Interviewer: The surface to be covered belongs to polyribonucleotide nucleotidyltransferase, a bacterial enzyme that breaks down RNA, and it mixes a greasy patch with a strongly positive edge. The binder is a nanobody, and both chains are numbered sequentially from their first residue.
Target sequence: MIEIQDDGSVTISCVSNEGAQAAKAKIEAITAEVEVGKVYDGTVVRLLDFGAIVNIMPGRDGLLHVSQIANERVNNVADYVKEGQAVRVKVLETDERGKIRLSMKALLEQQNAG
Starting nanobody: QVQLQESGGGLVQAGGSLRLSCAASGSIESLDVVGWYRQAPGKQRELLASIDSFGDTNYADSVKDRFTISRDNAKNTVYLQINSLKPEDTAVYYCNSFTYGGGYGDEYYWGQGTQVTVSS

The predicted pose of the binder on its target:
Amino acid sequence: MIEIQDDGSVTISCVSNEGAQAAKAKIEAITAEVEVGKVYDGTVVRLLDFGAIVNIMPGRDGLLHVSQIANERVNNVADYVKEGQAVRVKVLETDERGKIRLSMKALLEQQNAG
Amino acid sequence: QVQLQESGGGLVQAGGSLRLSCAASGSIESLDVVGWYRQAPGKQRELLASIDSFGDTNYADSVKDRFTISRDNAKNTVYLQINSLKPEDTAVYYCNSFTYGGGYGDEYYWGQGTQVTVSS
């Protein structure tokens, strides 16, 4: 049983310790926030003609648009990333729908701007 | 379910311009990524341009100086301005949207296409 009170507190009640720990872990995963500006170790979960979907946290996928992959023109996403590949990506922004704008290019620019 | 409707195609003389529209209808309130494609008879479908909900854009080399993709978030509509048209641009133009996230996976949506015919 999970309740969210008016002051924002969360009450968890379960009939077993194992059930309580599972419910707590699920709430923490659901309530974890993506931080703008933070770099994540993500996993490429799907390639698209226009980029890739990258998982950065349990249940949290973001879009790595093809324009954000490299400092050079990317004509074919598969030349740069593969499904299942671990990638480091920076969160550039999020929106009200919970969508996440990711960039590999931003990390290359940080290295070069030194 | 999301339905996409293209409009704005037609017959135009070489050197002319058209503005294509891709509007979402039904239950979707916004598009995560929209791609504009074209397909001429006997050819493979070609990605021309894409735009995401954050405004990142990309263009195929064949069209990057002549075509412009844009979006109006309030109308859930994406536009493709196609300028300096050539007879080789003759094709059916399709929009495609992609949505991701949620509990039941990612979904692609395709429109029905709009014919662009460029006369020499």
How does the starting design cover that surface?

Designer: Its CDR3 covers the greasy patch: F98 packs on the target's R46, L48, F50 and I53, while Y100 packs on I53, D61, G62, L63 and K99. CDR1 and CDR2 face the positive edge, where the binder's D32 pairs with the target's R97 and K99, D56 pairs with R101, and F54 lies across E93 to D95 and K99 to R101. These structures and binding effects are all computed, not measured, and may be wrong. Each mutant is compared with the parent, the best design so far, and replaces it only if predicted to bind better.

Interviewer: Start with S50Y in CDR2 plus Y100P in CDR3. Would swapping the parent for this mutant improve our hit against the target?

Designer: No, a large setback is predicted. In the parent, S50 touches the target's F50 and hydrogen-bonds to H65, while Y100 packs broadly and hydrogen-bonds to K99 and I100. The model can't place either new side chain with confidence. Proline lacks tyrosine's aromatic ring and hydroxyl, which probably hurts, but the two changes can't be separated here.

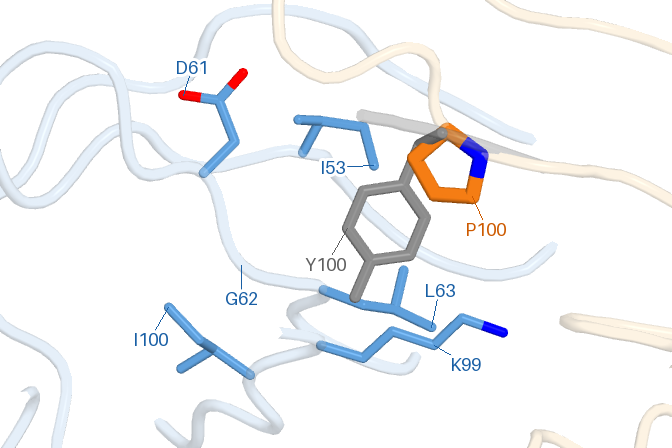
Close-up of Y100P with the target's I53, D61, G62, L63, K99 and I100; the old side chain is gray, the new one orange and the target blue. These views use one predicted model apiece and draw its polar contacts as dashes; the text goes by what most predictions agree on, which may be fewer bonds.

Interviewer: Next, F98M and Y100V, both in CDR3. If this mutant were made, would it lose grip on the target?

Designer: Yes, its grip is predicted to loosen. M98 keeps L48 and F50 but loses R46 and I53. V100 keeps only I53 and the backbone hydrogen bond to K99. Two aromatic rings give way to smaller or more flexible side chains, a likely reason for the loss, though the share due to each is unknown.

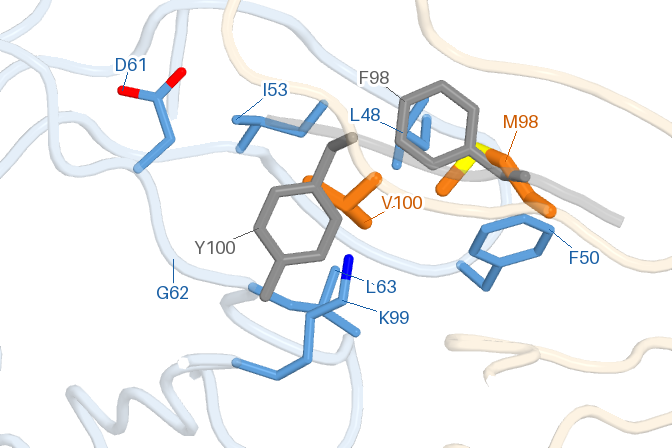
Close-up of Y100V and F98M with the target's L48, F50, I53, D61, G62, L63 and K99.

Interviewer: Now S50F in CDR2 with F98I in CDR3. Does that leave the binding affinity intact?

Designer: No, affinity is predicted to drop a long way. F50 on the binder gains packing on the target's F50, H65 and V66, but S50's hydrogen bond to H65 goes. I98 loses R46 and I53, and nearby V33 and D52 lose contacts with L63 and H65. Perhaps the bulky ring at 50 disturbs its neighbours, but the smaller side chain at 98 could matter as much.

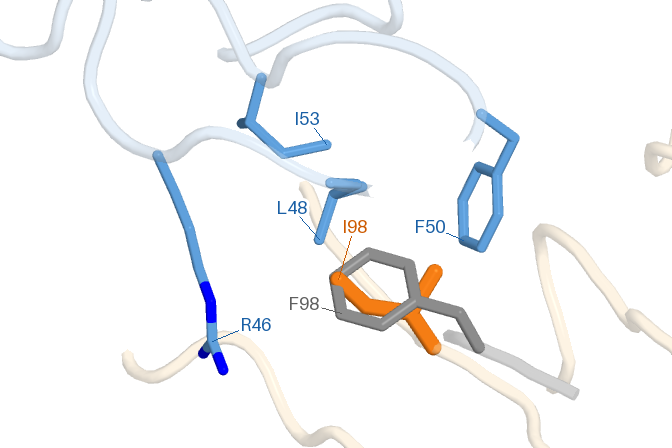
Close-up of F98I with the target's R46, L48, F50 and I53.

Interviewer: D56E is a single change in CDR2. Is it true that it would leave binding to the target unaffected?

Designer: No, binding is predicted to drop. Yet E56 keeps the salt bridge with R101 and the packing on H65, and even adds a hydrogen bond to S67. The contacts don't explain the loss; the extra length of glutamate may simply suit this spot less well.

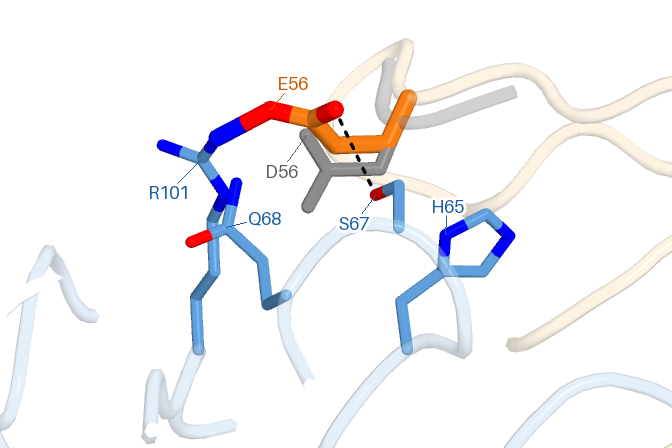
Close-up of D56E with the target's H65, S67, Q68 and R101.

Interviewer: Then S53Y in CDR2 with Y100T in CDR3. Would this mutant be a better hit than the parent?

Designer: No, the model expects a large setback. Y53 swaps serine's hydrogen bond to R97 for packing on D95 and R97. T100 keeps I53 and the backbone hydrogen bond to K99, but loses D61, G62, L63 and the link to I100's backbone. The lost aromatic surface at 100 is a plausible cause, though this pair alone can't prove it.

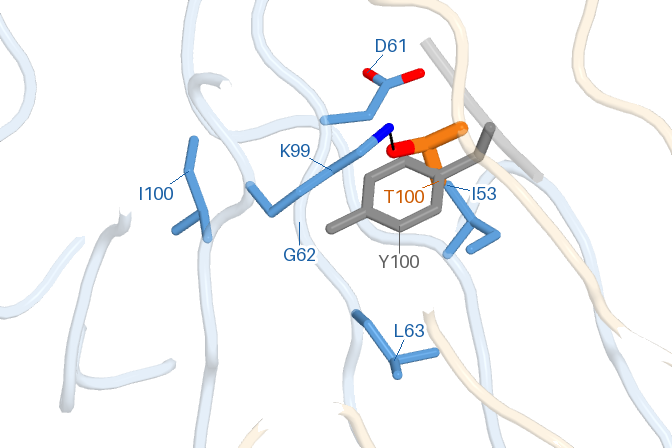
Close-up of Y100T, from the mutant that also carries S53Y, with the target's I53, D61, G62, L63, K99 and I100.

Interviewer: What about Y100G alone? Would it lose grip?

Designer: Yes, its predicted grip loosens greatly. G100 makes only marginal contact with K99, and S53's hydrogen bond to R97 and F98's packing on R46 disappear too. Here position 100 is the only change, so the loss can be traced to it: glycine has no side chain to fill the space tyrosine occupied.

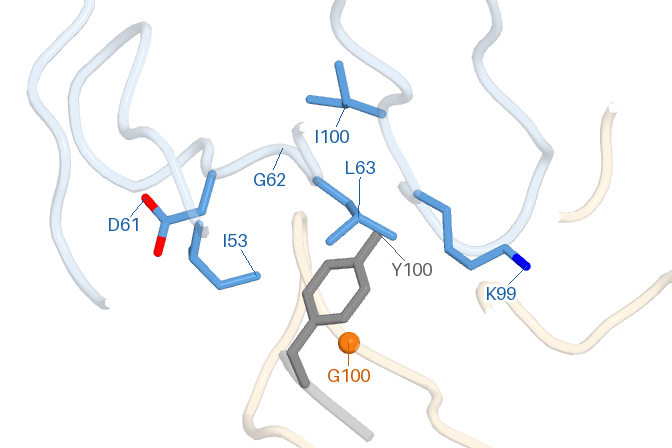
Close-up of Y100G with the target's I53, D61, G62, L63, K99 and I100.

Interviewer: And Y100T by itself, without S53Y? Does affinity stay intact?

Designer: No, a large drop in affinity is predicted. T100 keeps one hydrogen bond to K99 and none of the packing. Contacts with R97 from D32 and S53 also vanish, as does Y59's backbone hydrogen bond to R73. Threonine is small, and one polar contact probably can't replace a whole ring. This also means the earlier pair's poor result doesn't require S53Y to be harmful.

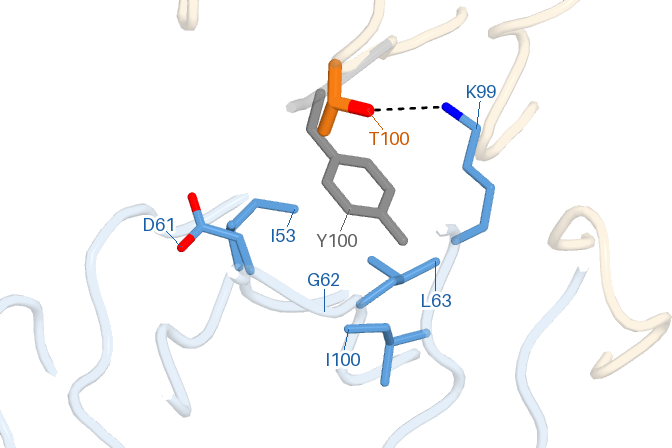
Close-up of Y100T as a single change with the target's I53, D61, G62, L63, K99 and I100.

Interviewer: Move to the end of CDR2, with N58I and Y59D together. Would binding be unaffected?

Designer: Yes, essentially unaffected, by prediction, so the parent stays. I58 packs on H65 as well as V66. D59 keeps the backbone hydrogen bond to R73 and adds a salt bridge with it, as opposite charges should. Meanwhile S50 loses its contacts with F50 and H65, and V33 loses L63. The gains and losses may cancel out.

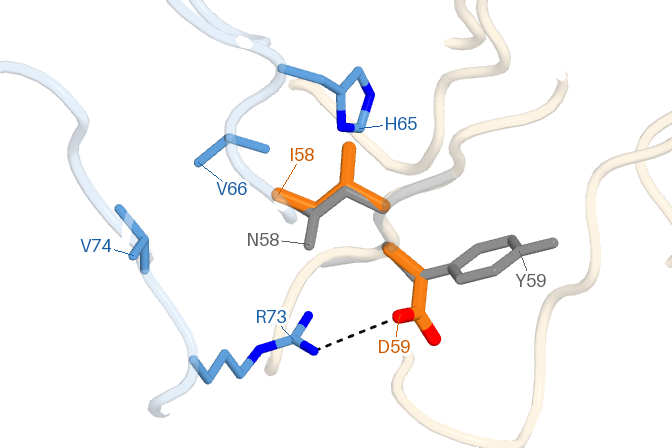
Close-up of N58I and Y59D with the target's H65, V66, R73 and V74.

Interviewer: S30D in CDR1 and T57I in CDR2 come next. Is this mutant an improvement on the parent?

Designer: Yes, an improvement is predicted, so D30 and I57 are carried into the new parent. S30's side chain hydrogen-bonds to R97; D30 reaches R97 through its backbone instead. Residue 57 stays at the margin, near H65 and S67. Elsewhere, Y100 gains a hydrogen bond to L63's backbone and L47 packs on F50, while V33, F98 and Y108 each lose a contact. A negative charge near R97 may help, but the pair doesn't show which change matters.

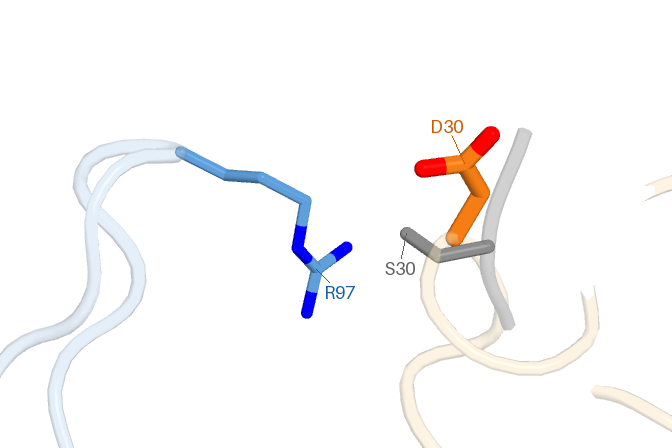
Close-up of S30D with the target's R97.

Interviewer: On that new parent, try V33M in CDR1 with Y100S in CDR3. Does the grip loosen?

Designer: Yes, it is predicted to loosen. M33 adds H65 to its packing on F50, but S100 only grazes I53, losing its other packing and all its hydrogen bonds. Around R97, E29 and D30 gain salt bridges while D32 loses its own. Serine's small size at 100 is the likelier problem, in line with the glycine and threonine singles, though V33M isn't tested alone.

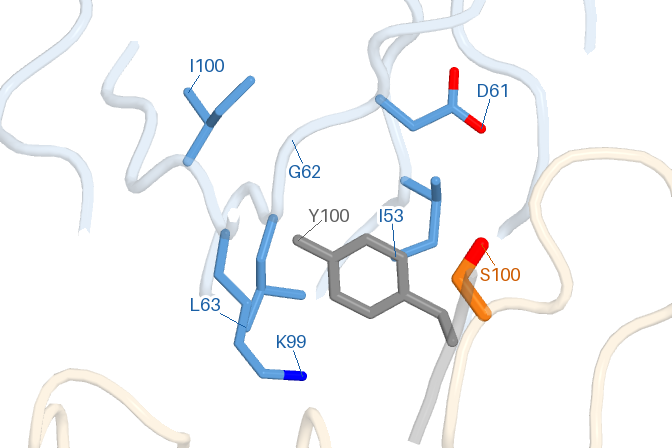
Close-up of Y100S with the target's I53, D61, G62, L63, K99 and I100.

Interviewer: Now D32Q in CDR1 and D56N in CDR2. Does affinity survive?

Designer: No, affinity is predicted to fall sharply. Q32 still packs on K99 but loses the salt bridges with R97 and K99. N56 still touches H65 and R101 but loses its salt bridge with R101 and its hydrogen bond to Q68. Both changes remove a negative charge facing positive residues, which probably costs binding; how the cost divides is unknown.

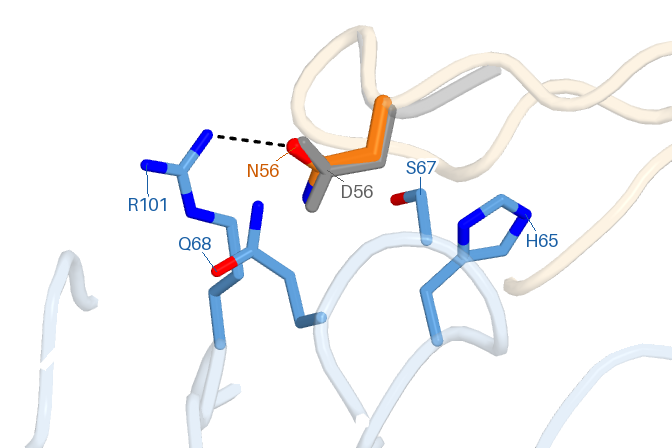
Close-up of D56N with the target's H65, S67, Q68 and R101.

Interviewer: F54I in CDR2 with F98Y in CDR3: is binding left as it was?

Designer: No, a drop is predicted. I54 touches only E93 and R101, where F54 also covered T94, D95, K99 and I100. Y98 keeps L48 and F50 and gains I53, so its own packing looks sound. The smaller, non-aromatic side chain at 54 is the more visible loss, but the changes came together and neither can be singled out.

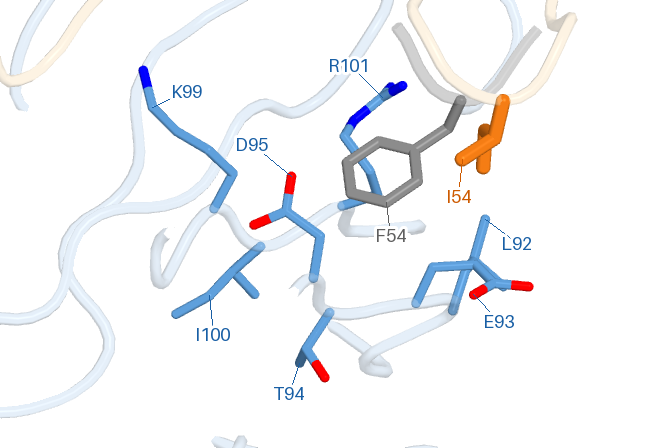
Close-up of F54I with the target's L92, E93, T94, D95, K99, I100 and R101.

Interviewer: I57P changes one of the parent's newer residues. Would it make a better hit?

Designer: No, a large setback is predicted. P57 has the same marginal contacts with H65 and S67 as I57. The differences lie elsewhere: D32 loses its salt bridge with R97 and S53 its hydrogen bond there, although D30 gains a salt bridge. Proline is rigid, so it may disturb the shape of CDR2, but that is only an inference.

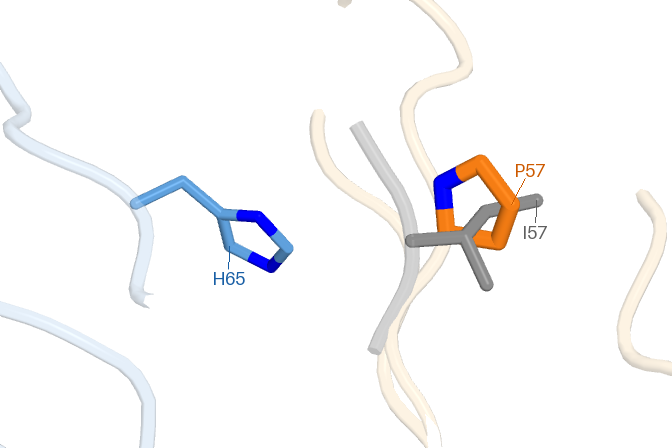
Close-up of I57P with the target's H65.

Interviewer: D32L in CDR1 and F54H in CDR2 go together next. Would the target be held less firmly?

Designer: Yes, much less firmly, the model predicts. L32 packs on L63 and K99 but can't form D32's salt bridges. H54 keeps R101, adding a hydrogen bond, and loses the rest of F54's broad contact. A lost charge and a smaller ring both plausibly hurt, and the pair doesn't rank them.

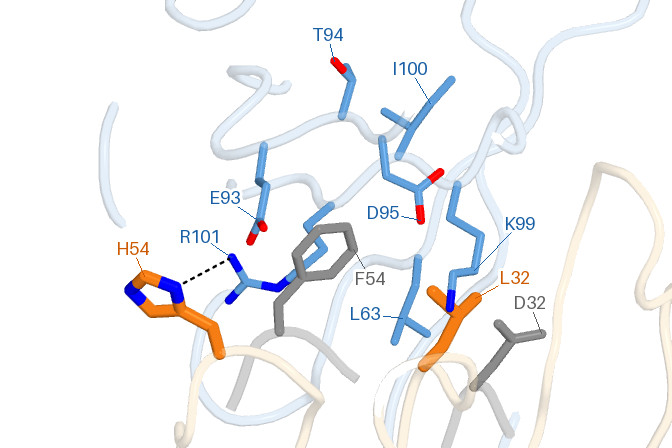
Close-up of F54H and D32L with the target's L63, E93, T94, D95, K99, I100 and R101.

Interviewer: D56T is a single change. Is affinity intact?

Designer: No, a drop in affinity is predicted. T56 still packs on H65 and hydrogen-bonds to R101, but the salt bridge and the hydrogen bond to Q68 are gone. Threonine is neutral, so it probably holds the positive R101 less strongly than aspartate does.

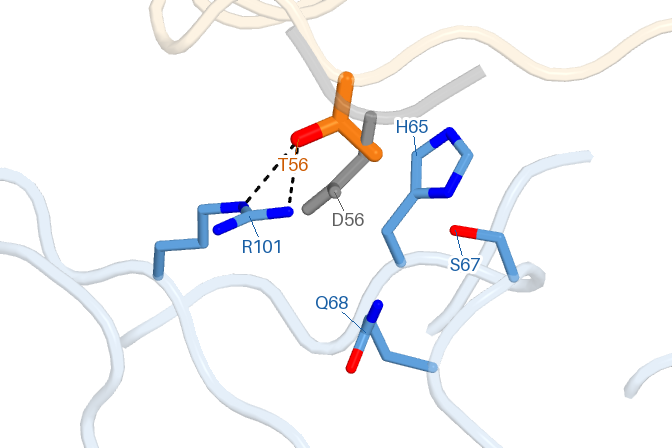
Close-up of D56T with the target's H65, S67, Q68 and R101.

Interviewer: And L31I in CDR1. Does binding stay the same?

Designer: No, binding is predicted to rise, so I31 joins D30 and I57 in the parent. The contacts don't explain it: leucine and isoleucine both sit at the margin near R97, and no other contact is seen to change. The two are equally greasy and differ only in where they branch.

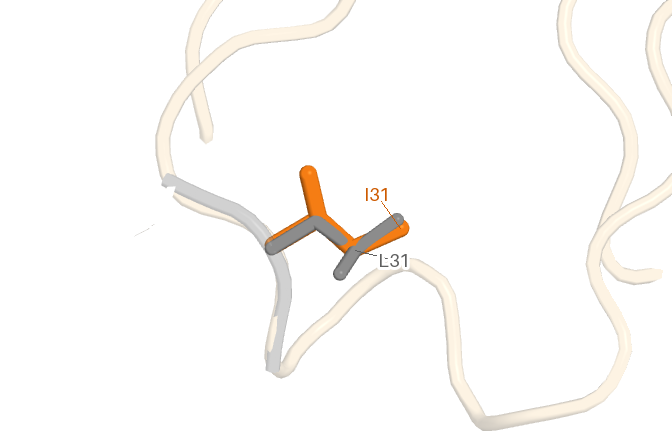
Close-up of L31I, with no target residue near enough to be drawn.

Interviewer: So which design ends up best?

Designer: This last mutant, which carries S30D, L31I and T57I and is predicted to bind better than the starting design.
Final nanobody: QVQLQESGGGLVQAGGSLRLSCAASGSIEDIDVVGWYRQAPGKQRELLASIDSFGDINYADSVKDRFTISRDNAKNTVYLQINSLKPEDTAVYYCNSFTYGGGYGDEYYWGQGTQVTVSS

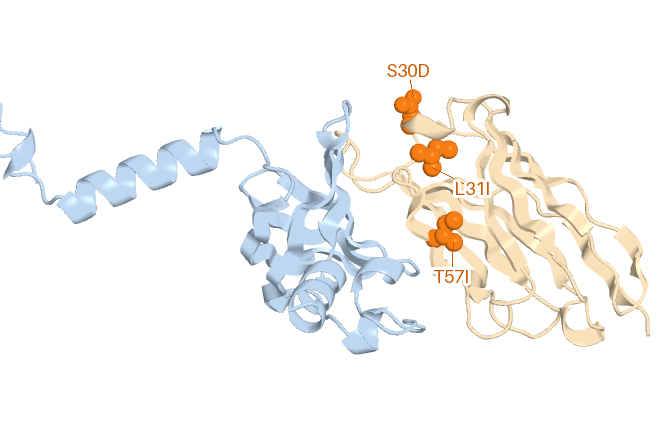
The whole final complex, with the target in pale blue, the binder in pale orange and the changed side chains S30D, L31I and T57I as orange spheres.

Interviewer: What does this target want from a binder?

Designer: The predictions favor a large aromatic at 100 above all, set among I53, L63 and K99. Glycine and threonine each fail badly there alone, and proline, valine and serine appear only in weaker pairs. They also favor aspartate at 56, facing R101: glutamate and threonine are each worse alone, so neither charge nor a hydrogen bond is enough by itself.

The evidence is softer where changes came in pairs. It supports keeping the negative charge of D32 near R97 and K99, the broad ring of F54 along the strand from E93 to R101, and F98 on L48 and F50. It also advises caution with bulky aromatics at S50. Positions 58 and 59 seem tolerant, at least to the one pair tried.

At the margin, proline at 57 is best avoided, isoleucine at 31 is favored, and aspartate at 30 with isoleucine at 57 is favored as a pair. In short, the predictions favor aromatic rings on the greasy patch, aspartates facing the arginines and lysine, and no small side chain where Y100 sits.